# Designing an antibody Fv against Stage V sporulation protein AE

The target is Stage V sporulation protein AE from Alicyclobacillaceae, or possibly one domain of it.

Target sequence: MNKRRVILVTDGDIVAQRALEDVAKELGARVISRSGGHPTPLDGEDVIRFILMTPHDPVIVMVDDNGSRGQGPGENVIKALCLDHRITVIGILAVASDTRYVRGAKVDFSVDRNGRIVDAAVNKNGYRLRSKRKVLFGDTVDILRKIHSPILVGIGDIGKMRGADHFRRGCPITREALRIIIELDCARPHALAPTFL

Starting Fv, with each chain numbered sequentially: VH: QVQLQQSGAELVKPGASVKLSCKASGYTFTNYPIHWVKQRPGQGLEWIGEIKTYDGDTNYNQIFEGKATLTVDKSSTTAYLQLSSLTSEDSAVYYCARDGSFRQYFDYWGQGTSVTVSS VL: DIVMTQSPSSLTVTAGEKVTMTCKSSQSLYDSIIKRLLLTWYQQIPGQPPKLLIYWASVRASGVPDRFTGSGSGTDFTLTISSVQAEDLAVYYCQNSDSNTITFGVGTKLELK

Modelled complex:
């Protein structure tokens, strides 16, 4: 397989970017952020170019629709990644938030604020939700309803969760969520390509 | 460069206690539980218990409850196994091992500490 | 507790031969959340600590040669060495990775003629 492996993350703020960058160093991965730094937001072509230029695998790509109705910038990035034959999305980290007026996305499981794998969705603080539907709510999460991914993992607010994922602790919840995506990909004969519905 | 460095061999009298150490380096100590495993001479492996390094929460094999006590010191990145009321049945090699981050498989092991209980 | 039964207790083979050993658990080791078999294999060379060989029934740990293959389903697991080499002389242990009490098989000893 010569495809570059990508993990998508539905969070774009600076705290999440710092947490992901710190964890990526430990995992031998690289973070590309559309909106987490000072540069002009990237489009899909630019994101693909940066993915293919970096000597790191997997590449973590942060996407954010800023609550846009319809087809937003994050959706365009995701579509571009799904259509490019040089790239494979090996998993998605769906970040919960206190957003209203969203449908949510069904997760396969979540990593809770204690670092445990739970058969449920979580809220922004990493507490498991009581609902058996496993639907996670977040700002950029609804776009995930249009994507087939090998795995969709729920998580609370990256780098926060009322201290549970703080950088002084090494962002342990974010680390576990990314590690499980990577380890599950290594345990498969080949990565499944995502499809846009 | 993950390493688990265990303390040296112990020769102890029956009825005494001993405290074995396991110094971790090369990784973030609080992110991985530590397990302890007993191996008597010429015999197989026997799980003693687990300690969560971030909060000190423990889970023991029932047969070691009252015999074994697991603790950690986060500042020195060291895990400890204390064995009490020693008998000849406690003569063994004791290993510490790091829990792989997701499920209980031990990706790194210490070199082992030999404990000999003799009168 | 989950009982882990290994067979045979020992094997004597010639270098280059294919070796197969088995491990049977008293309960299924399938984890329905991550959809993986939670069975681990260790190699213990005489005088050394155990070394992780295979996790999740079939995933080789880093640095483990391709000649080692794990497989299985539910309660029945197999470790295969496709062409045994001198450095493979060891005891091989299976372990359940269930969250209750961790248990090991008694081991299979591999010897060369």
């Amino acid at each position: 397989m010569n495809k570059r492996r990508v993990i998508l993350v539905t969070d774009g703020d600076i705290v999440a970017q710092r947490a992901l960058e710190d964890v990526a160093k430990e995992l031998g991965a690289r973070v590309i952020s559309r909106s987490g730094g000072h540069p002009t937001p990237l489009d899909g072509e630019d994101v693909i170019r940066f993915i293919l230029m970096t000597p790191h695998d997997p590449v973590i790509v942060m996407v954010d629709d800023n609550g846009s109705r319809g087809q937003g910038p994050g959706e365009n990035v995701i579509k571009a990644l799904c259509l490019d034959h040089r790239i494979t999305v090996i998993g998605i980290l769906a970040v919960a938030s206190d957003t209203r007026y969203v449908r949510g996305a069904k997760v396969d499981f979540s990593v809770d604020r204690n670092g445990r794998i739970v058969d449920a969705a979580v809220n922004k603080n990493g507490y498991r939700l009581r609902s058996k539907r496993k639907v996670l709510f977040g700002d950029t999460v609804d776009i995930l309803r249009k994507i087939h991914s090998p795995i969709l993992v729920g998580i609370g607010d990256i780098g926060k969760m009322r201290g549970a994922d703080h950088f002084r602790r090494g962002c342990p919840i974010t680390r576990e969520a990314l590690r499980i995506i990577i380890e599950l990909d290594c345990a498969r004969p080949h990565a499944l390509a995502p499809t846009f519905l | 460069q993950v390493q688990l460095q265990q303390s040296g061999a112990e020769l102890v009298k029956p009825g005494a206690s001993v405290k074995l150490s396991c110094k971790a380096s090369g990784y973030t100590f609080t992110n991985y539980p530590i397990h302890w495993v007993k191996q008597r001479p010429g015999q197989g492996l026997e799980w003693i218990g687990e300690i969560k390094t971030y909060d000190g929460d423990t889970n023991y094999n029932q047969i070691f409850e009252g015999k074994a006590t697991l603790t950690v010191d986060k500042s020195s990145t060291t895990a400890y196994l204390q064995l009490s009321s020693l008998t000849s049945e406690d003569s063994a090699v004791y290993y510490c091992a790091r829990d792989g981050s997701f499920r209980q498989y031990f990706d790194y092991w210490g070199q082992g500490t030999s404990v000999t209980v003799s009168s | 507790d989950i009982v882990m039964t290994q067979s045979p207790s020992s094997l004597t083979v010639t270098a280059g031969e294919k070796v197969t050993m088995t491990c049977k658990s008293s309960q299924s080791l399938y984890d329905s959340i991550i959809k993986r078999l939670l069975l681990t294999w260790y190699q213990q060379i005489p005088g050394q600590p155990p070394k992780l060989l295979i996790y999740w029934a079939s995933v080789r740990a880093s640095g483990v040669p391709d000649r080692f293959t794990g497989s299985g389903s539910g309660t029945d697991f197999t470790l295969t060495i496709s062409s045994v080499q001198a450095e493979d002389l060891a005891v091989y242990y299976c372990q359940n990775s269930d969250s209750n009490t961790i248990t090991f098989g008694v081991g299979t000893k591999l010897e060369l003629k």

Every structure and binding effect described here is computed, not measured.

## Heavy-chain F102V

The starting Fv, the first baseline, has no reliable pose, so its residues have no assignable contacts. What does a smaller hydrophobic side chain do at F102 in CDR-H3?

The substitution is predicted to be tolerated, but the pose stays uncertain and the baseline is kept.

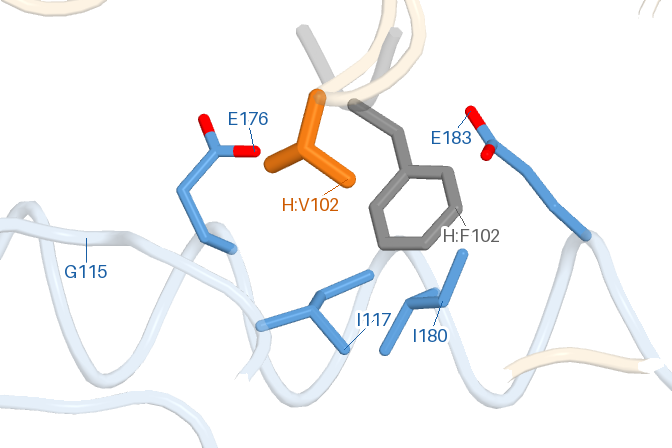
Heavy-chain F102V with target I117, I180 and E183, showing the old side chain in gray, the new in orange and target residues in blue. Throughout, dashed lines are the polar contacts of just the one model drawn; a bond that most other predictions lack is treated as absent in the text.

## Heavy-chain S101G

What follows from removing the side chain of neighboring S101?

Predicted affinity is lower, and the design is dropped. Glycine may loosen the loop, though there is no dependable pose to check.

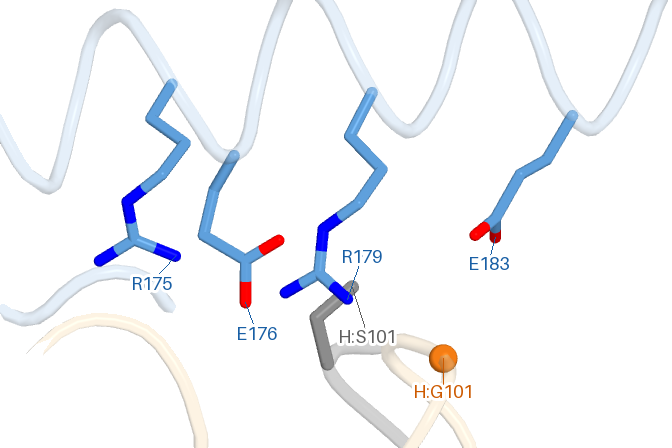
Heavy-chain S101G with target E176, R179 and E183.

## Heavy-chain S101K and light-chain V59I

How does a positive charge at position 101 fare alongside a slightly larger side chain in CDR-L2?

Predicted binding is weaker, so neither is kept. The pose remains unresolved and offers no explanation.

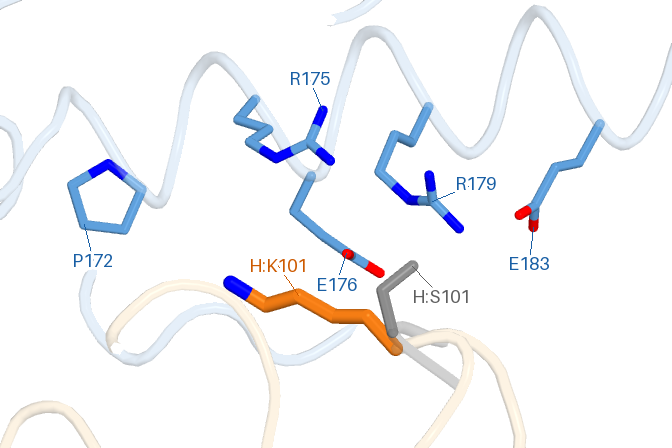
Heavy-chain S101K with target E176, R179 and E183.

## Heavy-chain S101D and light-chain I33W

What if position 101 turns negative while CDR-L1 gains a bulky ring?

The pair is predicted to be damaging and is discarded. With placement still uncertain, neither substitution can be singled out.

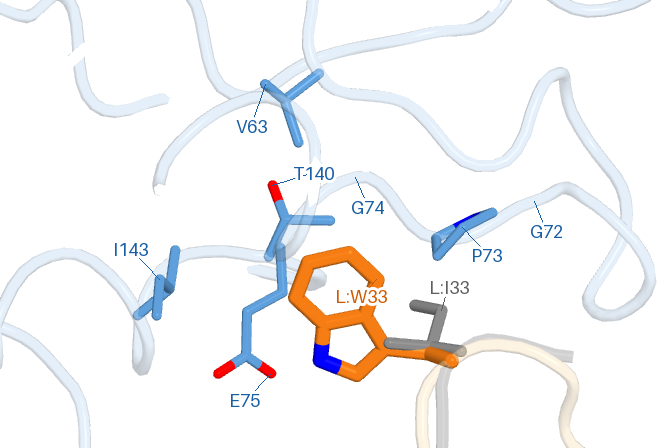
Light-chain I33W with target V63, P73 and I143, the old binder laid onto the new pose.

## Heavy-chain Y54T and S101T

What do threonines do in place of the CDR-H2 tyrosine and the CDR-H3 serine?

Predicted affinity falls, and the baseline stands. Although both positions keep a hydroxyl, no trustworthy pose shows why.

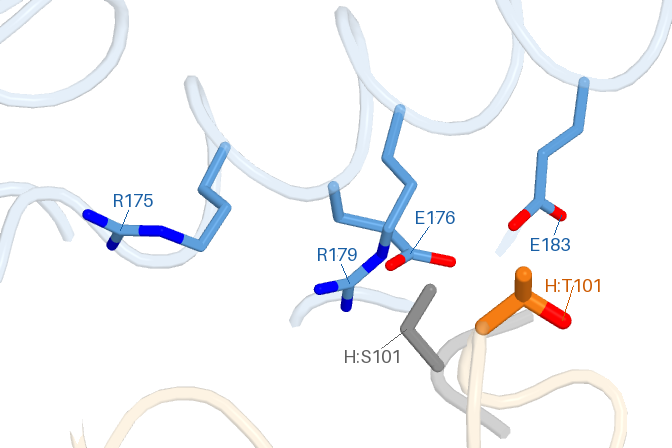
Heavy-chain S101T with target E176, R179 and E183.

## Heavy-chain N31D

N31 lies in CDR-H1. What happens when its amide becomes a carboxylate of similar size?

Predicted binding is weaker, and the design is set aside. It too lacks a settled pose from which to read a cause.

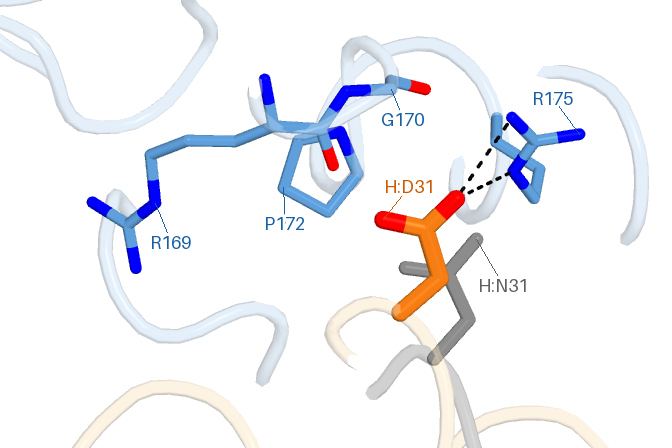
Heavy-chain N31D with target R169 and R175.

## Heavy-chain N31H

How does an imidazole ring fare at the same position?

Predicted affinity is higher, and this design becomes the baseline. A credible pose emerges, in which H31 hydrogen-bonds to target E26 and packs against target E26 and R175. Histidine probably suits the site by combining a hydrogen-bond donor with a flat packing surface. Aspartate offers neither and could repel the glutamate.

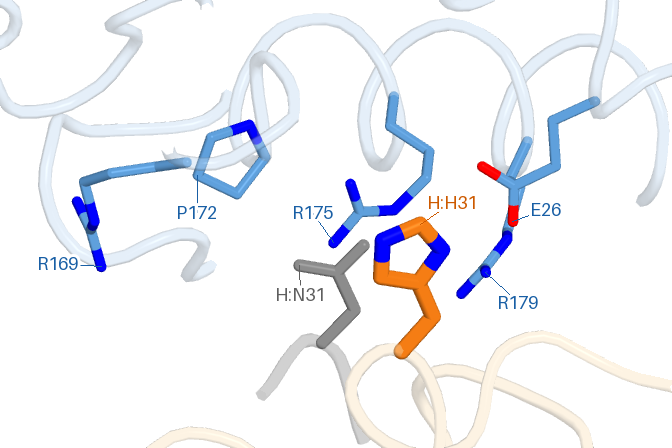
Heavy-chain N31H with target E26 and R175.

## Heavy-chain Y32G and S101V

In this baseline, heavy-chain Y32 rests against target R179, and S101 hydrogen-bonds to target E183. What comes of replacing them with glycine and valine?

The pair is predicted to destabilize the complex greatly and is rejected. The pose becomes unreliable again. Losing both the ring and the serine hydroxyl is a plausible cause, though their shares are unknown.

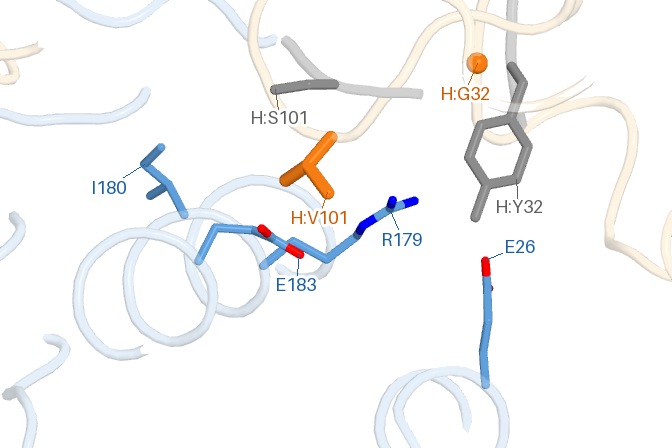
Heavy-chain Y32G and S101V with target R179 and E183.

## Light-chain V59I

Light-chain V59 touches target A187. What does one more carbon do, this time alone?

Predicted affinity is about the same, so the baseline stays. Isoleucine touches the same alanine, suggesting that either side chain serves. A new hydrogen bond between heavy-chain Y32 and target R179 brings no clear predicted benefit.

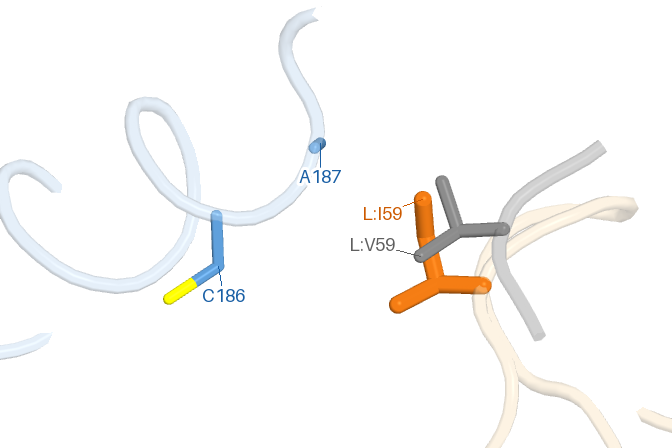
Light-chain V59I with target C186 and A187.

## Heavy-chain G100A and light-chain I33P

Heavy-chain G100 grazes target E183, while light-chain I33 lies against target F109, I117 and D119. What happens when both loops become more constrained?

The pair is predicted to be tolerated, without displacing the baseline. The pose shifts: A100 brushes target R179, and P33 keeps the isoleucine's partners. Heavy-chain S101 gains a hydrogen bond to target E176. Heavy-chain R103 forms a salt bridge with target E183 but approaches the like-charged target R179, so gains and costs may cancel.

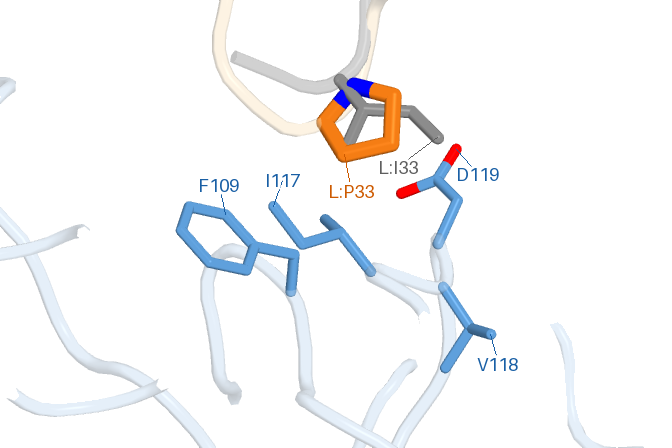
Light-chain I33P with target F109, I117 and D119.

## Heavy-chain Y54E

Heavy-chain Y54 packs against target R169. How does an acid compare with the aromatic ring?

Predicted binding is much stronger, and E54 joins H31 in the baseline. Glutamate keeps the packing and adds a salt bridge to target R169. Charge pairing, which neither tyrosine nor threonine can supply, probably explains the gain.

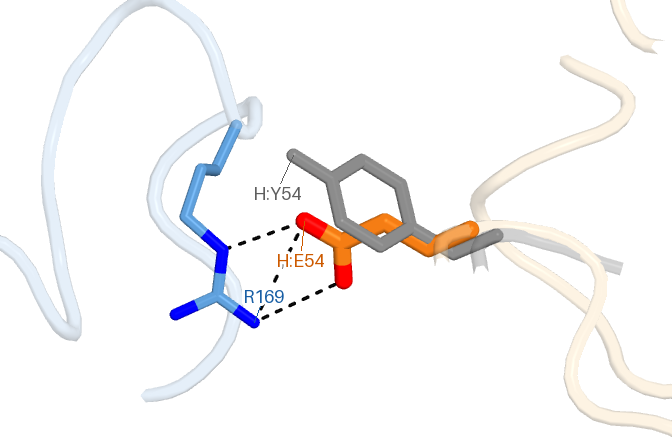
Heavy-chain Y54E with target R169.

## Heavy-chain Y32E and G100D

Heavy-chain Y32 now packs against target R179 and L197, hydrogen-bonding to the arginine and to the leucine's backbone. G100 only skims target F196. What do acids at both positions do?

Predicted affinity is far lower, and the design is discarded. No reliable pose remains. The tyrosine's lost contacts or a poor fit for aspartate in the glycine's place could be responsible.

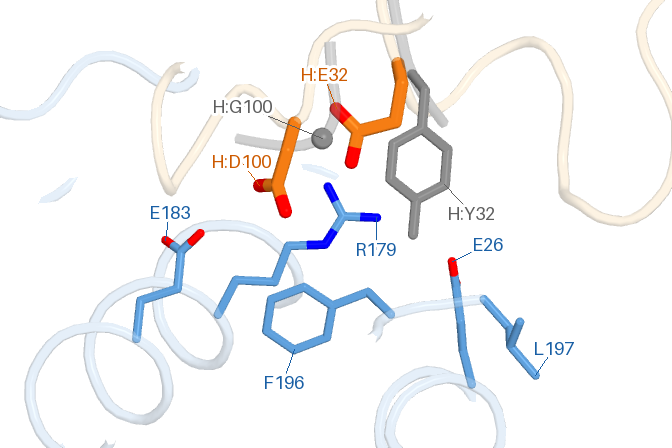
Heavy-chain Y32E and G100D with target R179, F196 and L197, the variant laid onto the earlier design's pose.

## Heavy-chain E54G and Y105R

Heavy-chain E54 pairs with target R169, and Y105 in CDR-H3 hydrogen-bonds to target E183. What results from removing the acid and introducing an arginine?

The combination is predicted to be severely damaging, so the baseline holds. G54 makes no lasting contact, while R105 forms a salt bridge with target E183. Heavy-chain H31 adds contacts with target G170 and R175, and light-chain R36 hydrogen-bonds to the backbone of target L184. Losing the R169 bridge probably matters, but the arginine may also carry a cost.

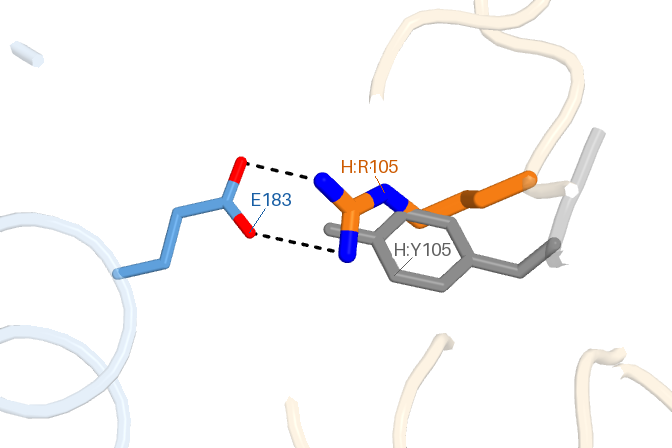
Heavy-chain Y105R with target E183.

## Heavy-chain S101G

Heavy-chain S101 hydrogen-bonds to target E183 in the present baseline. What does glycine do in this setting?

Predicted binding is much weaker, and serine stays. G101 hardly reaches target E183, and the pose shifts, bringing heavy-chain F102 against target I117 and I180. Serine probably helps position the loop through its small size and hydroxyl, consistent with every design that replaces it faring worse.

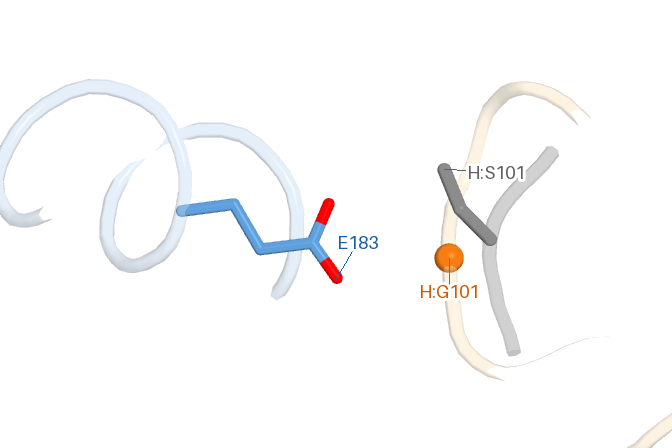
Heavy-chain S101G with target E183.

## Heavy-chain Y32D and light-chain R36Q

Heavy-chain Y32 contacts target R179 and L197, and light-chain R36 in CDR-L1 packs against target L184. What happens with a short acid and a neutral amide in their places?

The pair is predicted to stabilize the complex, and both enter the baseline. D32 trades the tyrosine's contacts for a salt bridge with target R179, while Q36 still packs against target L184. The bridge may help, as may removing a charge beside a leucine, but neither is tested alone. The earlier Y32E design differs in both side-chain length and companion substitution, so it cannot settle the matter.

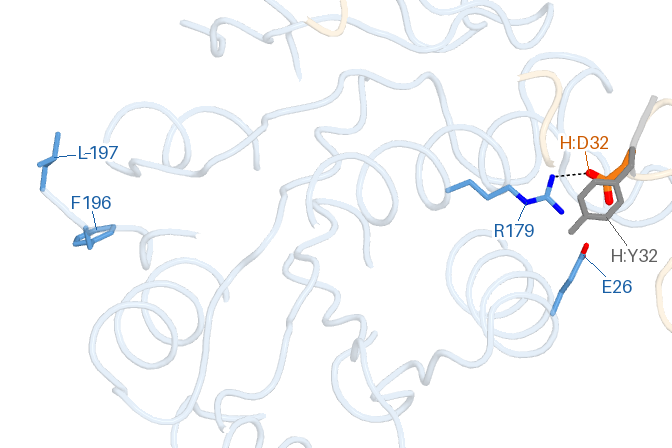
Heavy-chain Y32D with target R179 and L197.

## Heavy-chain H31N

Heavy-chain H31 hydrogen-bonds to target E26 and packs against it and target R175. What does restoring asparagine do now?

Predicted affinity is far lower, so histidine is retained. N31 keeps the hydrogen bond and the R175 contact but no longer packs against target E26. Heavy-chain D32 gains a salt bridge to target R175, while heavy-chain R98 comes close to the like-charged target R175 and R179. The ring seems to contribute packing and positioning beyond its hydrogen bond.

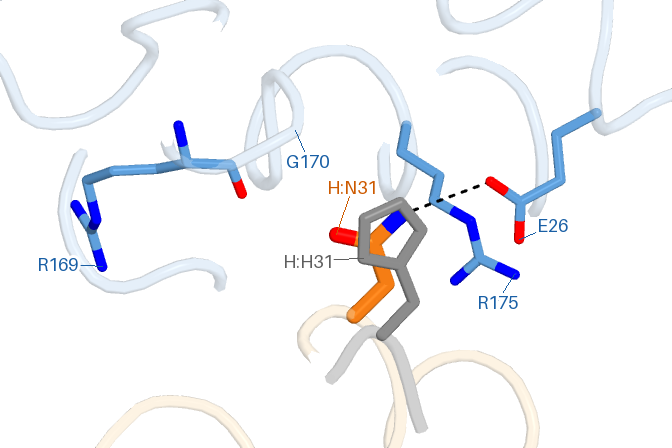
Heavy-chain H31N with target E26 and R175.

## Heavy-chain T53P and Y105R

Heavy-chain T53 in CDR-H2 has no persistent target contact, whereas Y105 hydrogen-bonds to target E183. How do proline and arginine fare there?

Together they are predicted to destabilize the complex greatly, and neither is kept. Neither new residue holds a contact, and heavy-chain R103 loses its salt bridge to target E176 and its packing against target I180 and E183. Heavy-chain H31 and D32 gain interactions with target R175, and F102 meets target I117, apparently without compensating. CDR-H3 seems disturbed, though either substitution could be responsible.

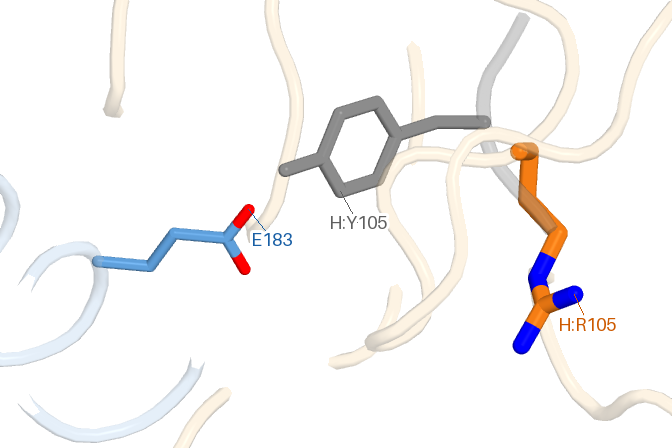
Heavy-chain Y105R with target E183.

## The resulting design

The best design carries heavy-chain N31H, Y32D and Y54E with light-chain R36Q. Its interface is confidently modelled, and its predicted binding is much stronger than that of the starting Fv.

Its sequence: VH: QVQLQQSGAELVKPGASVKLSCKASGYTFTHDPIHWVKQRPGQGLEWIGEIKTEDGDTNYNQIFEGKATLTVDKSSTTAYLQLSSLTSEDSAVYYCARDGSFRQYFDYWGQGTSVTVSS VL: DIVMTQSPSSLTVTAGEKVTMTCKSSQSLYDSIIKQLLLTWYQQIPGQPPKLLIYWASVRASGVPDRFTGSGSGTDFTLTISSVQAEDLAVYYCQNSDSNTITFGVGTKLELK

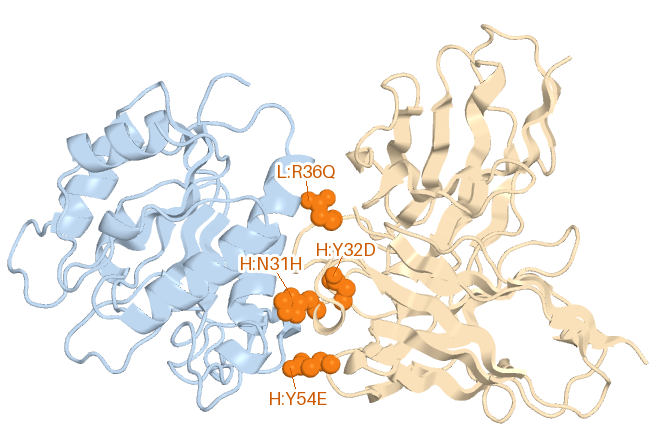
The whole final complex, with the target pale blue, the binder pale orange and side chains that differ from the start as orange spheres.

## What the predictions favor against this target

The predictions favor a heavy chain that complements the target's charged surface. The clearest preferences are histidine at 31, against target E26 and R175, and glutamate at 54, paired with target R169. Aspartate at 32 pairs with target R179, though its predicted benefit is seen only together with light-chain Q36. In CDR-H3, the small, polar S101 hydrogen-bonds to target R179 in the final model. Positively charged R103 bridges target E176 and E183, and Y105 hydrogen-bonds to target E183.

The light chain supplies mostly hydrophobic packing. Its I33 and I34 cover target F109 and I117, its W56 lies against target I180, E183, L184 and A187, and its Q36 meets target L184. At light-chain 59, valine and isoleucine serve about equally beside target A187.

The predictions argue against asparagine or aspartate at heavy-chain 31, giving up the acid at 54, and replacing S101, especially with glycine. Heavy-chain Y105R, Y32G, Y32E, G100D and T53P, and light-chain I33W, also warrant caution, though each is tested only alongside another substitution.